# A two-helix minibinder on the HFX-2341-like N-terminal domain-containing protein

The surface covered by this binder is a greasy patch with charged edges. Methionine, leucine, alanine and phenylalanine side chains from the target's helices, strands and loops form its middle, while aspartates, glutamates and lysines line its rim. The target is the HFX-2341-like N-terminal domain-containing protein from the DPANN group. The binder is a 74-residue minibinder: two long helices joined by an acidic loop. Structures and binding effects alike are inferred here by computation; none was observed in an experiment.

Target sequence: MKTIIIAPLGGNTETLFVGIREFPTEKIILIPSAKGLSEADKVKADLGKFKIPVEIEELNKYSMESMFEIINHIKAREKGKMLTINLGAASKGMSCAATAAAFVNGIKAFDVDNDQIELLPVLKFSYYDMLSDKKMRILMLLNNEGSLDSLEMLSRKTKLGPSLVNYHIYGNEKNPGLKELGLVEIEREDGKVKIDLTTMGKMLLKDKEISGN

Starting binder sequence: SKLERLKEREKIYKELLKALKRLKKRFQSPDDDDDDEDDEKYLKMYKVMLSFLGPQIKKLEKEIKKLEKEEKKS

Backbone model:
């Protein structure tokens, strides 16, 4: 079975050739930054020698949010196809962002370390499946209401007790809350609390709307 | 069967936990060559993903144990 390989760039591009040796490849989608376009063109020419179609999708901003968006876009565009992310050619930061995107989207990934493939097994669920019903209720409320000025207001509007809201926002040593998960942000000023979704939180909910037929 | 699907999912989560720990090691600084702000942000993201899997594995273990108990009684 052939896969489409998604490959964020910014690091060692030799890892791309390890990937195509190990996986039957339908095509490769390279994700360079603007600074990396020249290198992406060279890699495309080299991969062309193996008769593998290569596409280039430029990353608009060097950010985790942009990586999420471009991988979500590719997933929607290539619906029904097998996708695999090669992390090995990415910079350290883009490798992390792409790993998080694979994790959220349930996309198979692999890394290349010392010319060896290291698989990240696919999760057959979205990031939504990893959030409790109560965490999801909080996220949905913030999406609908916008920022809130207190945990008390959040407790009242979600109909969750104050200690339960505090638990799902802040978590504990074993169980991260929505703040540590990077899905909400909290601003404290003179004893006041402002609670809002992060960009990642908004993106996660936007993906649910698109998928939620 | 549902029991078999849940057992397979548990195996996959445990394998992913191991893989994420391996990737996280890249951000431990043997050379101190990066800004600590950027490394800490990415390291935190790996820690978040790892912390998310723990409760999911426990939740799966509970559901699997419940279904195994129900199968035994039938």
């Amino acid at each position: 079975m052939k896969t489409i390989i998604i490959a964020p760039l910014g690091g060692n591009t030799e890892t791309l050739f390890v990937g195509i040796r190990e996986f039957p490849t339908e095509k490769i989608i390279l994700i360079p930054s603007a600074k990396g376009l020249s290198e992406a063109d060279k890699v495309k020419a080299d991969l062309g020698k193996f008769k593998i179609p290569v596409e280039i999708e430029e990353l608009n901003k060097y950010s985790m949010e942009s990586m999420f968006e471009i991988i979500n876009h590719i997933k929607a565009r290539e619906k029904g196809k097998m996708l695999t992310i090669n992390l090995g050619a990415a910079s350290k930061g883009m490798s992390c962002a792409a790993t998080a995107a694979a994790f959220v989207n349930g996309i198979k990934a692999f890394d290349v370390d010392n010319d060896q493939i290291e698989l990240l097994p696919v999760l057959k669920f979205s990031y939504y499946d990893m959030l409790s019903d109560k965490k999801m209720r909080i996220l949905m409320l913030l999406n609908n209401e916008g920022s809130l000025d207190s945990l008390e207001m959040l407790s009242r509007k979600t109909k969750l007790g104050p200690s339960l809201v505090n638990y799902h926002i802040y978590g504990n040593e074993k169980n991260p809350g929505l703040k540590e998960l990077g899905l909400v942000e909290i601003e404290r000023e003179d004893g006041k609390v402002k609670i809002d979704l992060t960009t990642m939180g908004k993106m996660l909910l936007k993906d649910k709307e698109i998928s939620g037929n | 069967s549902k029991l078999e699907r849940l057992k397979e999912r548990e195996k996959i989560y445990k394998e992913l936990l191991k893989a994420l720990k391996r990737l996280k090691k890249r951000f431990q600084s043997p050379d101190d060559d990066d800004d600590d702000e950027d490394d800490e942000k990415y390291l935190k993201m790996y820690k978040v993903m790892l912390s998310f899997l723990g409760p999911q594995i426990k939740k799966l273990e509970k559901e699997i144990k419940k279904l195994e108990k129900e199968e035994k009684k039938s």

In the starting model, the binder's helix 1 lay along target residues L120, P121 and L123, with binder R22 and R26 forming salt bridges to target E118 and D111. Helix 2 crossed target M64, C96, A100 and F103. Every replacement below is in the binder, and each step is compared with the working design of that moment.

## Both helices across the F103 and D111 region

Step 1 combined A19V/V48P/F52L. It was inferior by the score, so the starting design remained the working design. Before the change, A19 on helix 1 touched target L120, V48 on helix 2 touched target L181, and F52 reached a broad group including target F103, M130 and L181. No reliable placement was predicted for the new side chains. Proline tends to disrupt helices, which may have contributed, but the three effects cannot be separated.

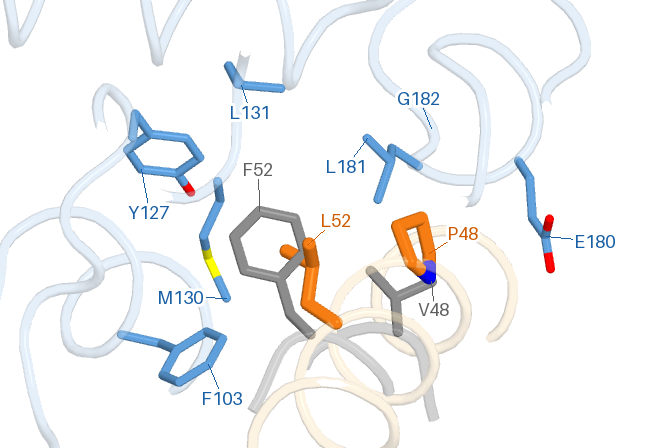
Close-up of F52L and V48P, with the old side chains in gray, the new ones in orange and target residues including F103, M130 and L181 in blue. Each close-up shows one of several predicted models, with close polar atoms joined by dashes; only those that persist from model to model count as bonds in the text.

Step 2 was Y46F, on helix 2. Predicted affinity was lower, and the replacement was not kept. Y46 had rested against target C96, and phenylalanine differs from it only by lacking the hydroxyl group. That loss of polarity may matter, though the contacts showed only packing and do not explain the result.

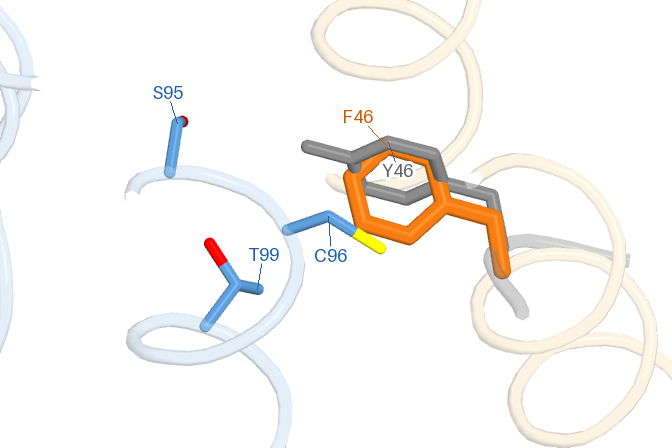
Close-up of Y46F beside target residues S95, C96 and T99.

Step 3 brought E15Y/R22N/K41Y together. The trio was predicted to destabilize the complex, and the working design stayed as it was. E15 had made only a marginal contact with target P121, K41 had packed against target M64, and R22 had both packed on target E118 and paired with its charge. Asparagine carries no charge to offer E118, a plausible part of the loss, but the step does not show which replacement was responsible.

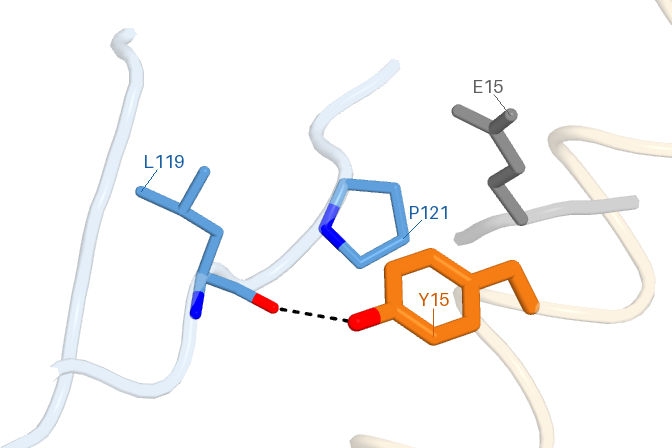
Close-up of E15Y beside target residues L119 and P121.

Step 4 was R26F, near the end of helix 1. It was inferior by the score and was set aside. R26 had formed a salt bridge with target D111. Phenylalanine is uncharged and cannot replace that pairing, which probably explains at least part of the drop.

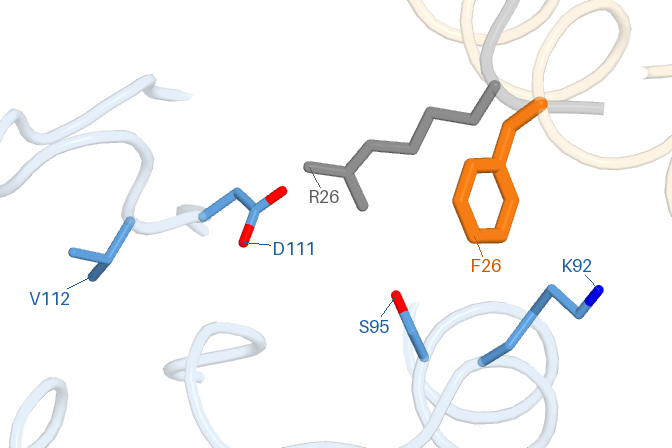
Close-up of R26F with target residues K92, S95, D111 and V112.

## The K179 loop and the D111 strand

Step 5 paired Y13N on helix 1 with S51Q on helix 2. Predicted affinity was much higher, and the pair entered the working design. Y13 had packed on target L123, whereas N13 only grazed it. S51 had made no steady contact with the target; Q51 hydrogen-bonded through its side chain to the backbone of target K179 and E180, and also packed on E180. The longer, polar glutamine may have helped by reaching that backbone, but the two replacements were never tested apart.

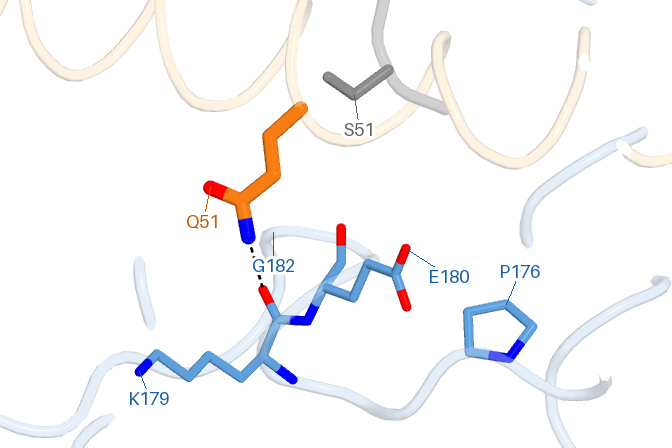
Close-up of S51Q with target residues P176, K179, E180 and G182.

Step 6 returned to position 26 with R26K. This was predicted to stabilize the complex, and K26 was carried forward. The salt bridge to target D111 was present both before and after, so the positive charge was preserved. Elsewhere, Q51 lost its packing on target E180. The contacts therefore do not explain why lysine did better than arginine.

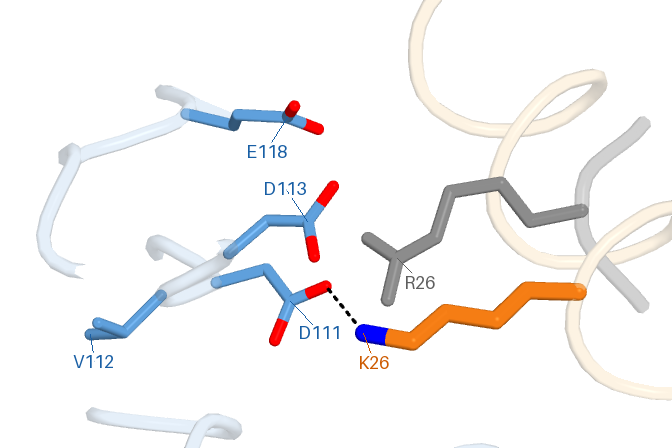
Close-up of R26K with target residues D111, V112, D113 and E118.

## The far end of helix 2, near M130 and E180

Step 7 joined E15Q to Q56Y. Predicted affinity was about the same, and the working design was unchanged. Q15 touched target P121 as lightly as E15 had. Q56 had no steady contact in the working design, while Y56 packed on target F125, D129 and M130 and hydrogen-bonded to D129. Binder D39 and K59 also gained polar contacts, with target K92 and the backbone of D129. Why these additions brought no predicted benefit is not clear from the model.

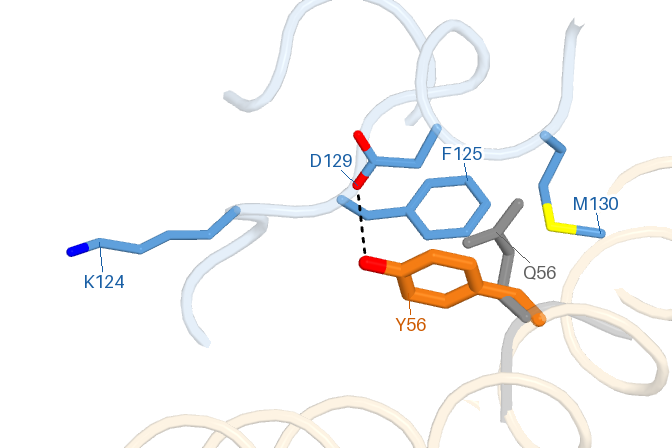
Close-up of Q56Y, with the old binder laid onto the new pose, beside target residues K124, F125, D129 and M130.

Step 8 kept those two replacements and added one in the loop, making E15Q/D34E/Q56Y. By the score it was level with the working design, which again stood. Q15 now packed on target P121, and Y56 contacted target S126, D129 and M130. Position 34 touched nothing on the target with either acid. Binder P55 and K59 gained contacts too, yet the contacts again offer no explanation for the flat result.

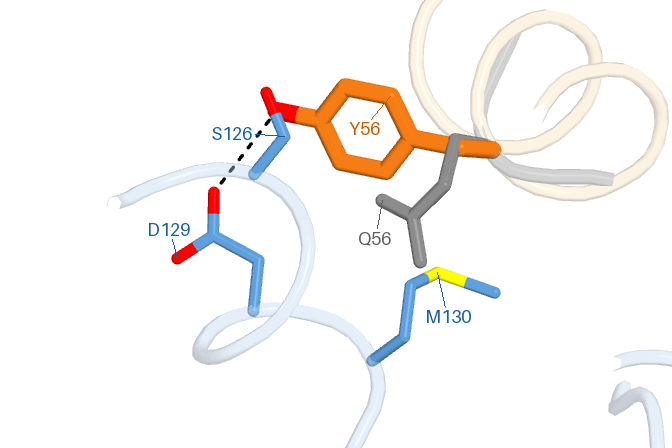
Close-up of Q56Y, with the old binder laid onto the new pose, beside target residues S126, D129 and M130.

Step 9 was K58R, on the same stretch of helix 2. It neither stabilized nor destabilized the complex to any clear degree in the predictions, and K58 was retained. The lysine had no steady target contact, and the arginine only brushed target E180. Both side chains are positively charged, so a small effect is unsurprising.

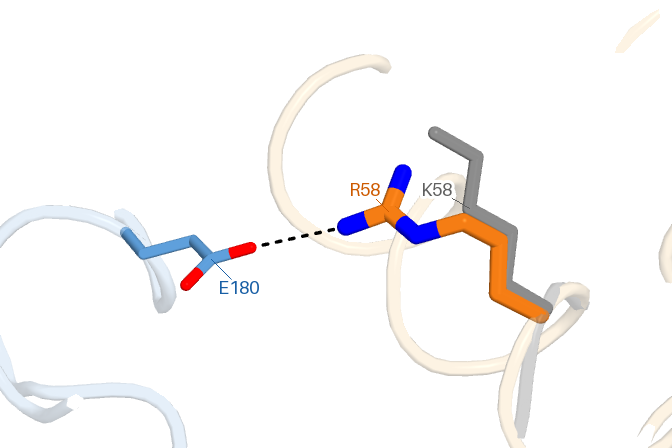
Close-up of K58R, with the old binder laid onto the new pose, beside target residue E180.

## The middle of the patch, from K92 to F103

Step 10 combined F27Y/Y46E. The pair was predicted to destabilize the complex severely, and neither replacement was kept. F27, on helix 1, had packed on target K92 and hydrogen-bonded to it through the binder's own backbone. Y46 had packed on target C96. A negatively charged glutamate is poorly suited to replace that aromatic packing, a likely contributor, although F27Y may also have done harm.

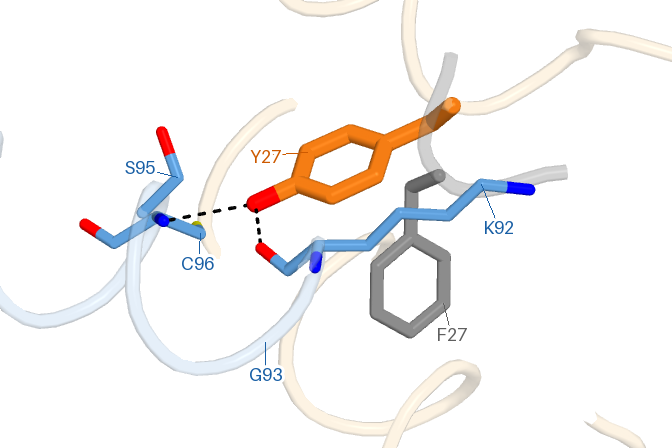
Close-up of F27Y with target residues K92, G93, S95 and C96.

Step 11 brought in L20V/M49F/Q56F. It was far inferior by the score, and the working design stood. L20 had packed on target F103, and M49 had sat against target T99, A100 and F103; Q56 had no steady contact. None of the new side chains was placed with confidence. A rigid ring in place of flexible M49 may have fitted badly, but the three replacements cannot be told apart.

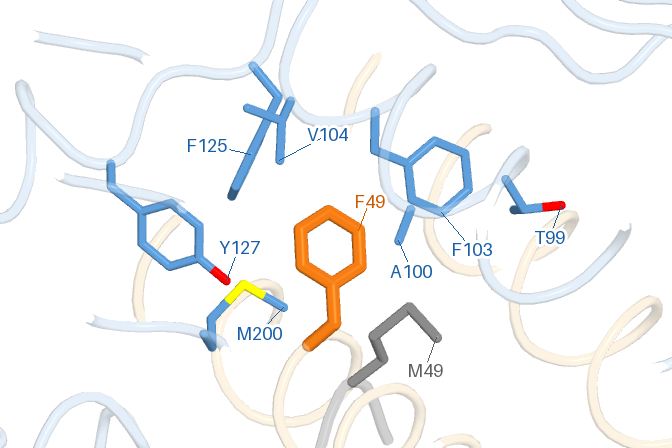
Close-up of M49F with target residues including T99, A100, F103 and M200.

## The K92 rim, the D111 strand and the M200 pocket

Step 12 was D32E, in the acidic loop. Predicted affinity barely moved, and D32 stayed. D32 had formed a salt bridge with target K92, while E32 made no steady target contact in this model. The charge itself was unchanged, and the lost pairing seems to have counted for little.

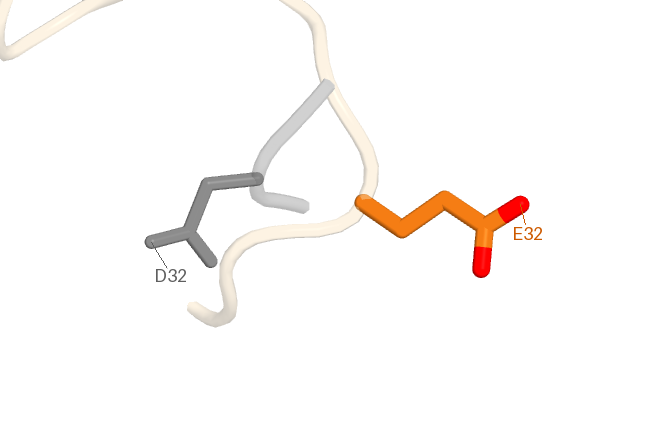
Close-up of D32E, with the old binder laid onto the new pose and no target residue close enough to be drawn.

Step 13 was L23V, on helix 1. Predicted affinity was far lower, and the leucine was retained. L23 had packed on target D111 and L120. Valine has a shorter side chain, so it probably filled this part of the interface less well.

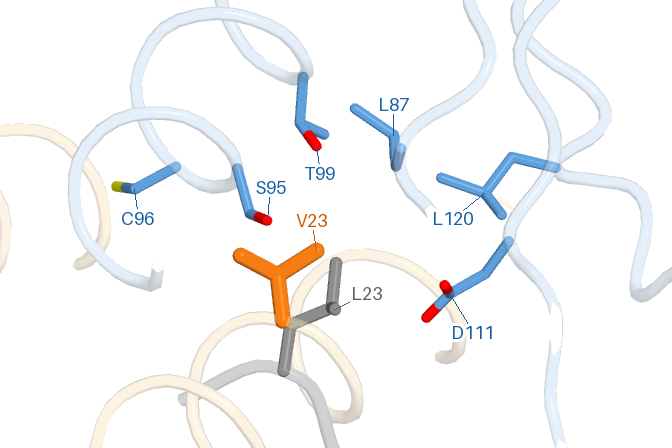
Close-up of L23V with target residues including L87, C96, D111 and L120.

Step 14 combined E15Q/D32E/V48L. The set was superior by the score, and all three replacements joined the working design. Q15 packed on target P121, where E15 had made only slight contact. E32 packed on target K92, replacing the salt bridge made by D32. V48 had packed on target G182 and M200; L48 kept both and added T198. Binder R22 also gained salt bridges to target D111 and D113, and A19 packed on E118. The larger leucine may have helped by covering more nonpolar surface, but V48L was not tested alone, so the gain belongs to the set.

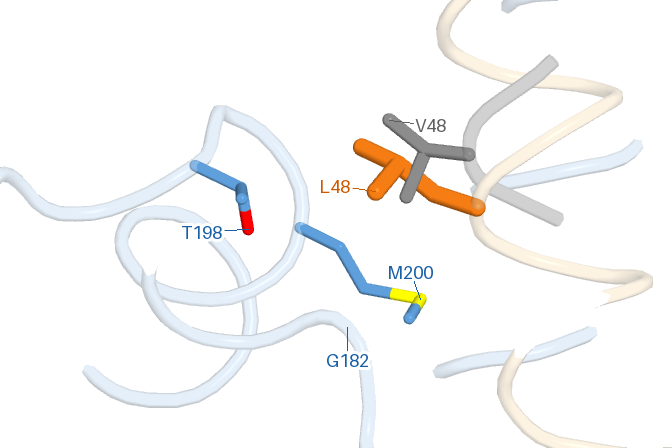
Close-up of V48L with target residues G182, T198 and M200.

## The M130 end and the M64 edge

Step 15 tried Q56Y by itself. The score hardly changed, so Q56 remained. The glutamine now packed on target M130; the tyrosine packed on both F125 and M130. Binder R9, K59 and K62 gained polar contacts with the target, while A19 lost its packing on E118 and F52 its packing on M130. These mixed changes do not settle why the balance came out even.

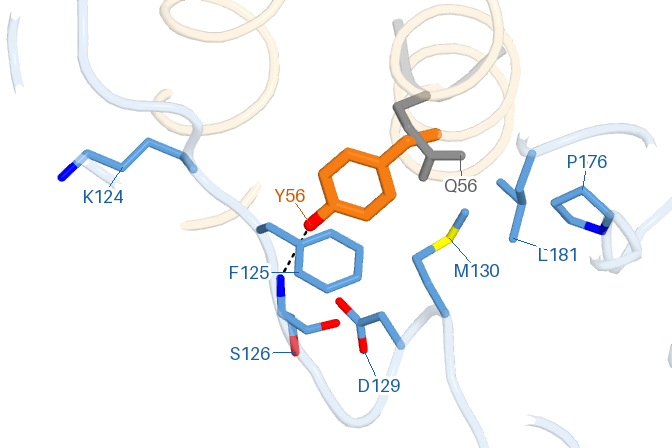
Close-up of Q56Y with target residues including F125, D129 and M130.

Step 16 was K41F, at the start of helix 2. It was predicted to destabilize the complex strongly, and K41 was kept. The lysine had packed on target M64, a contact that might seem to suit an aromatic ring. The bulkier, uncharged phenylalanine was not confidently placed there; its size or its lack of charge may be to blame.

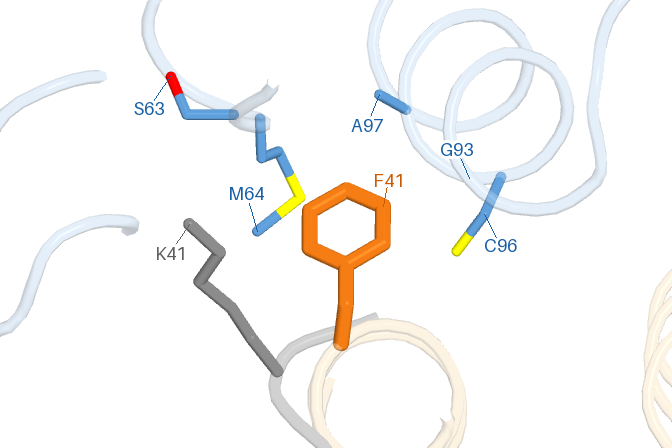
Close-up of K41F with target residues including M64, G93 and C96.

Step 17 placed K41F alongside M45A/K62I. The combination was far inferior by the score and was dropped. M45 had packed on target M64, C96, A100, T199 and M200, while K62 had no steady target contact. Alanine is much smaller than methionine and would be expected to give up much of that packing, but K41F had already been very costly alone.

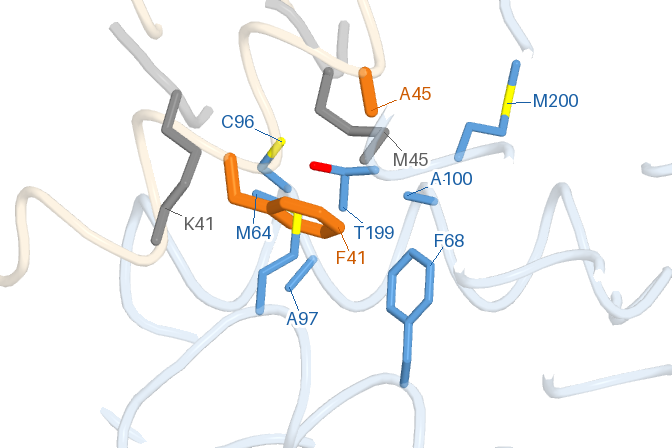
Close-up of M45A and K41F, with the variant laid onto the earlier design's pose, beside target residues including M64, C96, A100 and M200.

Step 18 paired K41F with E63R, farther along helix 2. Predicted affinity was again far lower, and the working design was unchanged. E63 had made no steady target contact, and R63 was not placed with confidence. K41F alone could account for the loss, leaving the effect of E63R unknown.

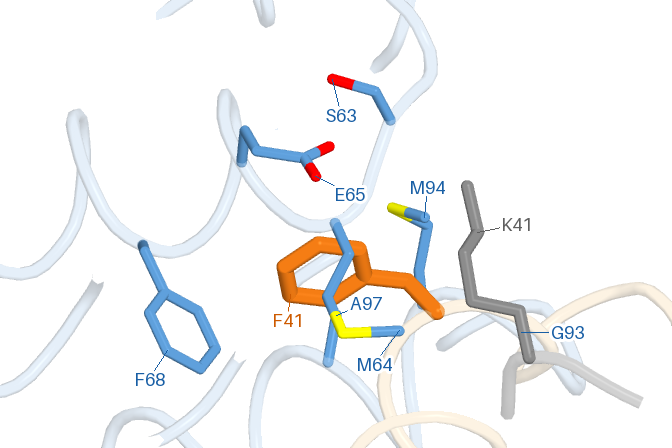
Close-up of K41F, with the variant laid onto the earlier design's pose, beside target residues including M64, G93 and M94.

## The complete interface

The best design overall was the one from step 14, carrying Y13N/E15Q/R26K/D32E/V48L/S51Q. Its predicted affinity was far higher than that of the starting design.

Final binder sequence: SKLERLKEREKINKQLLKALKRLKKKFQSPDEDDDDEDDEKYLKMYKLMLQFLGPQIKKLEKEIKKLEKEEKKS

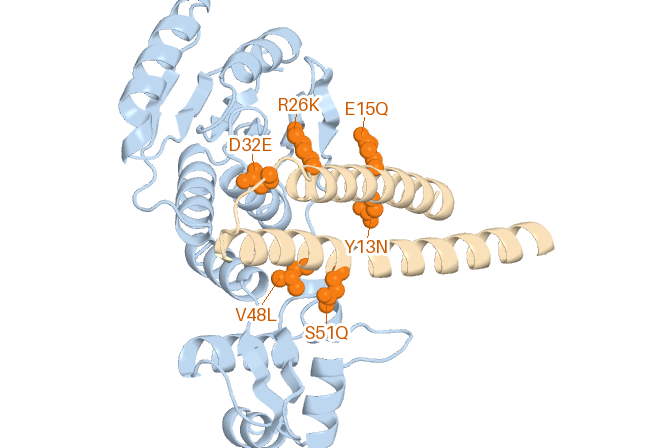
The whole final complex, with the target in pale blue, the binder in pale orange and the side chains that differ from the start as orange spheres.

## What this target wants from a binder

The predictions favored a nonpolar center with matched charges around it. On helix 1, L23 should stay leucine: it packed on target D111 and L120, and shortening it to valine was very costly. Position 26 needs a positive charge facing target D111, with lysine preferred to arginine and phenylalanine disfavored. R22 is worth keeping for its pairing with target acids, though its loss was tested only alongside other replacements.

On helix 2, M45, M49 and F52 carried much of the packing on target M64, C96, A100, F103 and M200. Replacing them coincided with losses, always in company. Y46 is best left as tyrosine, since even phenylalanine scored worse. K41 should remain lysine: phenylalanine was strongly disfavored, and tyrosine appeared only in a losing combination. Q51 offers a polar reach to the backbone near target K179, and L48 offers nonpolar cover near M200, but both arrived with other replacements and their own shares are unproven.

Positions 32, 56 and 58 tolerated the single replacements D32E, Q56Y and K58R with little predicted change. Extra contacts there did not by themselves signal a better binder. What the predictions advise against is trimming the central leucine, removing the charge opposite D111, or putting an aromatic ring at position 41.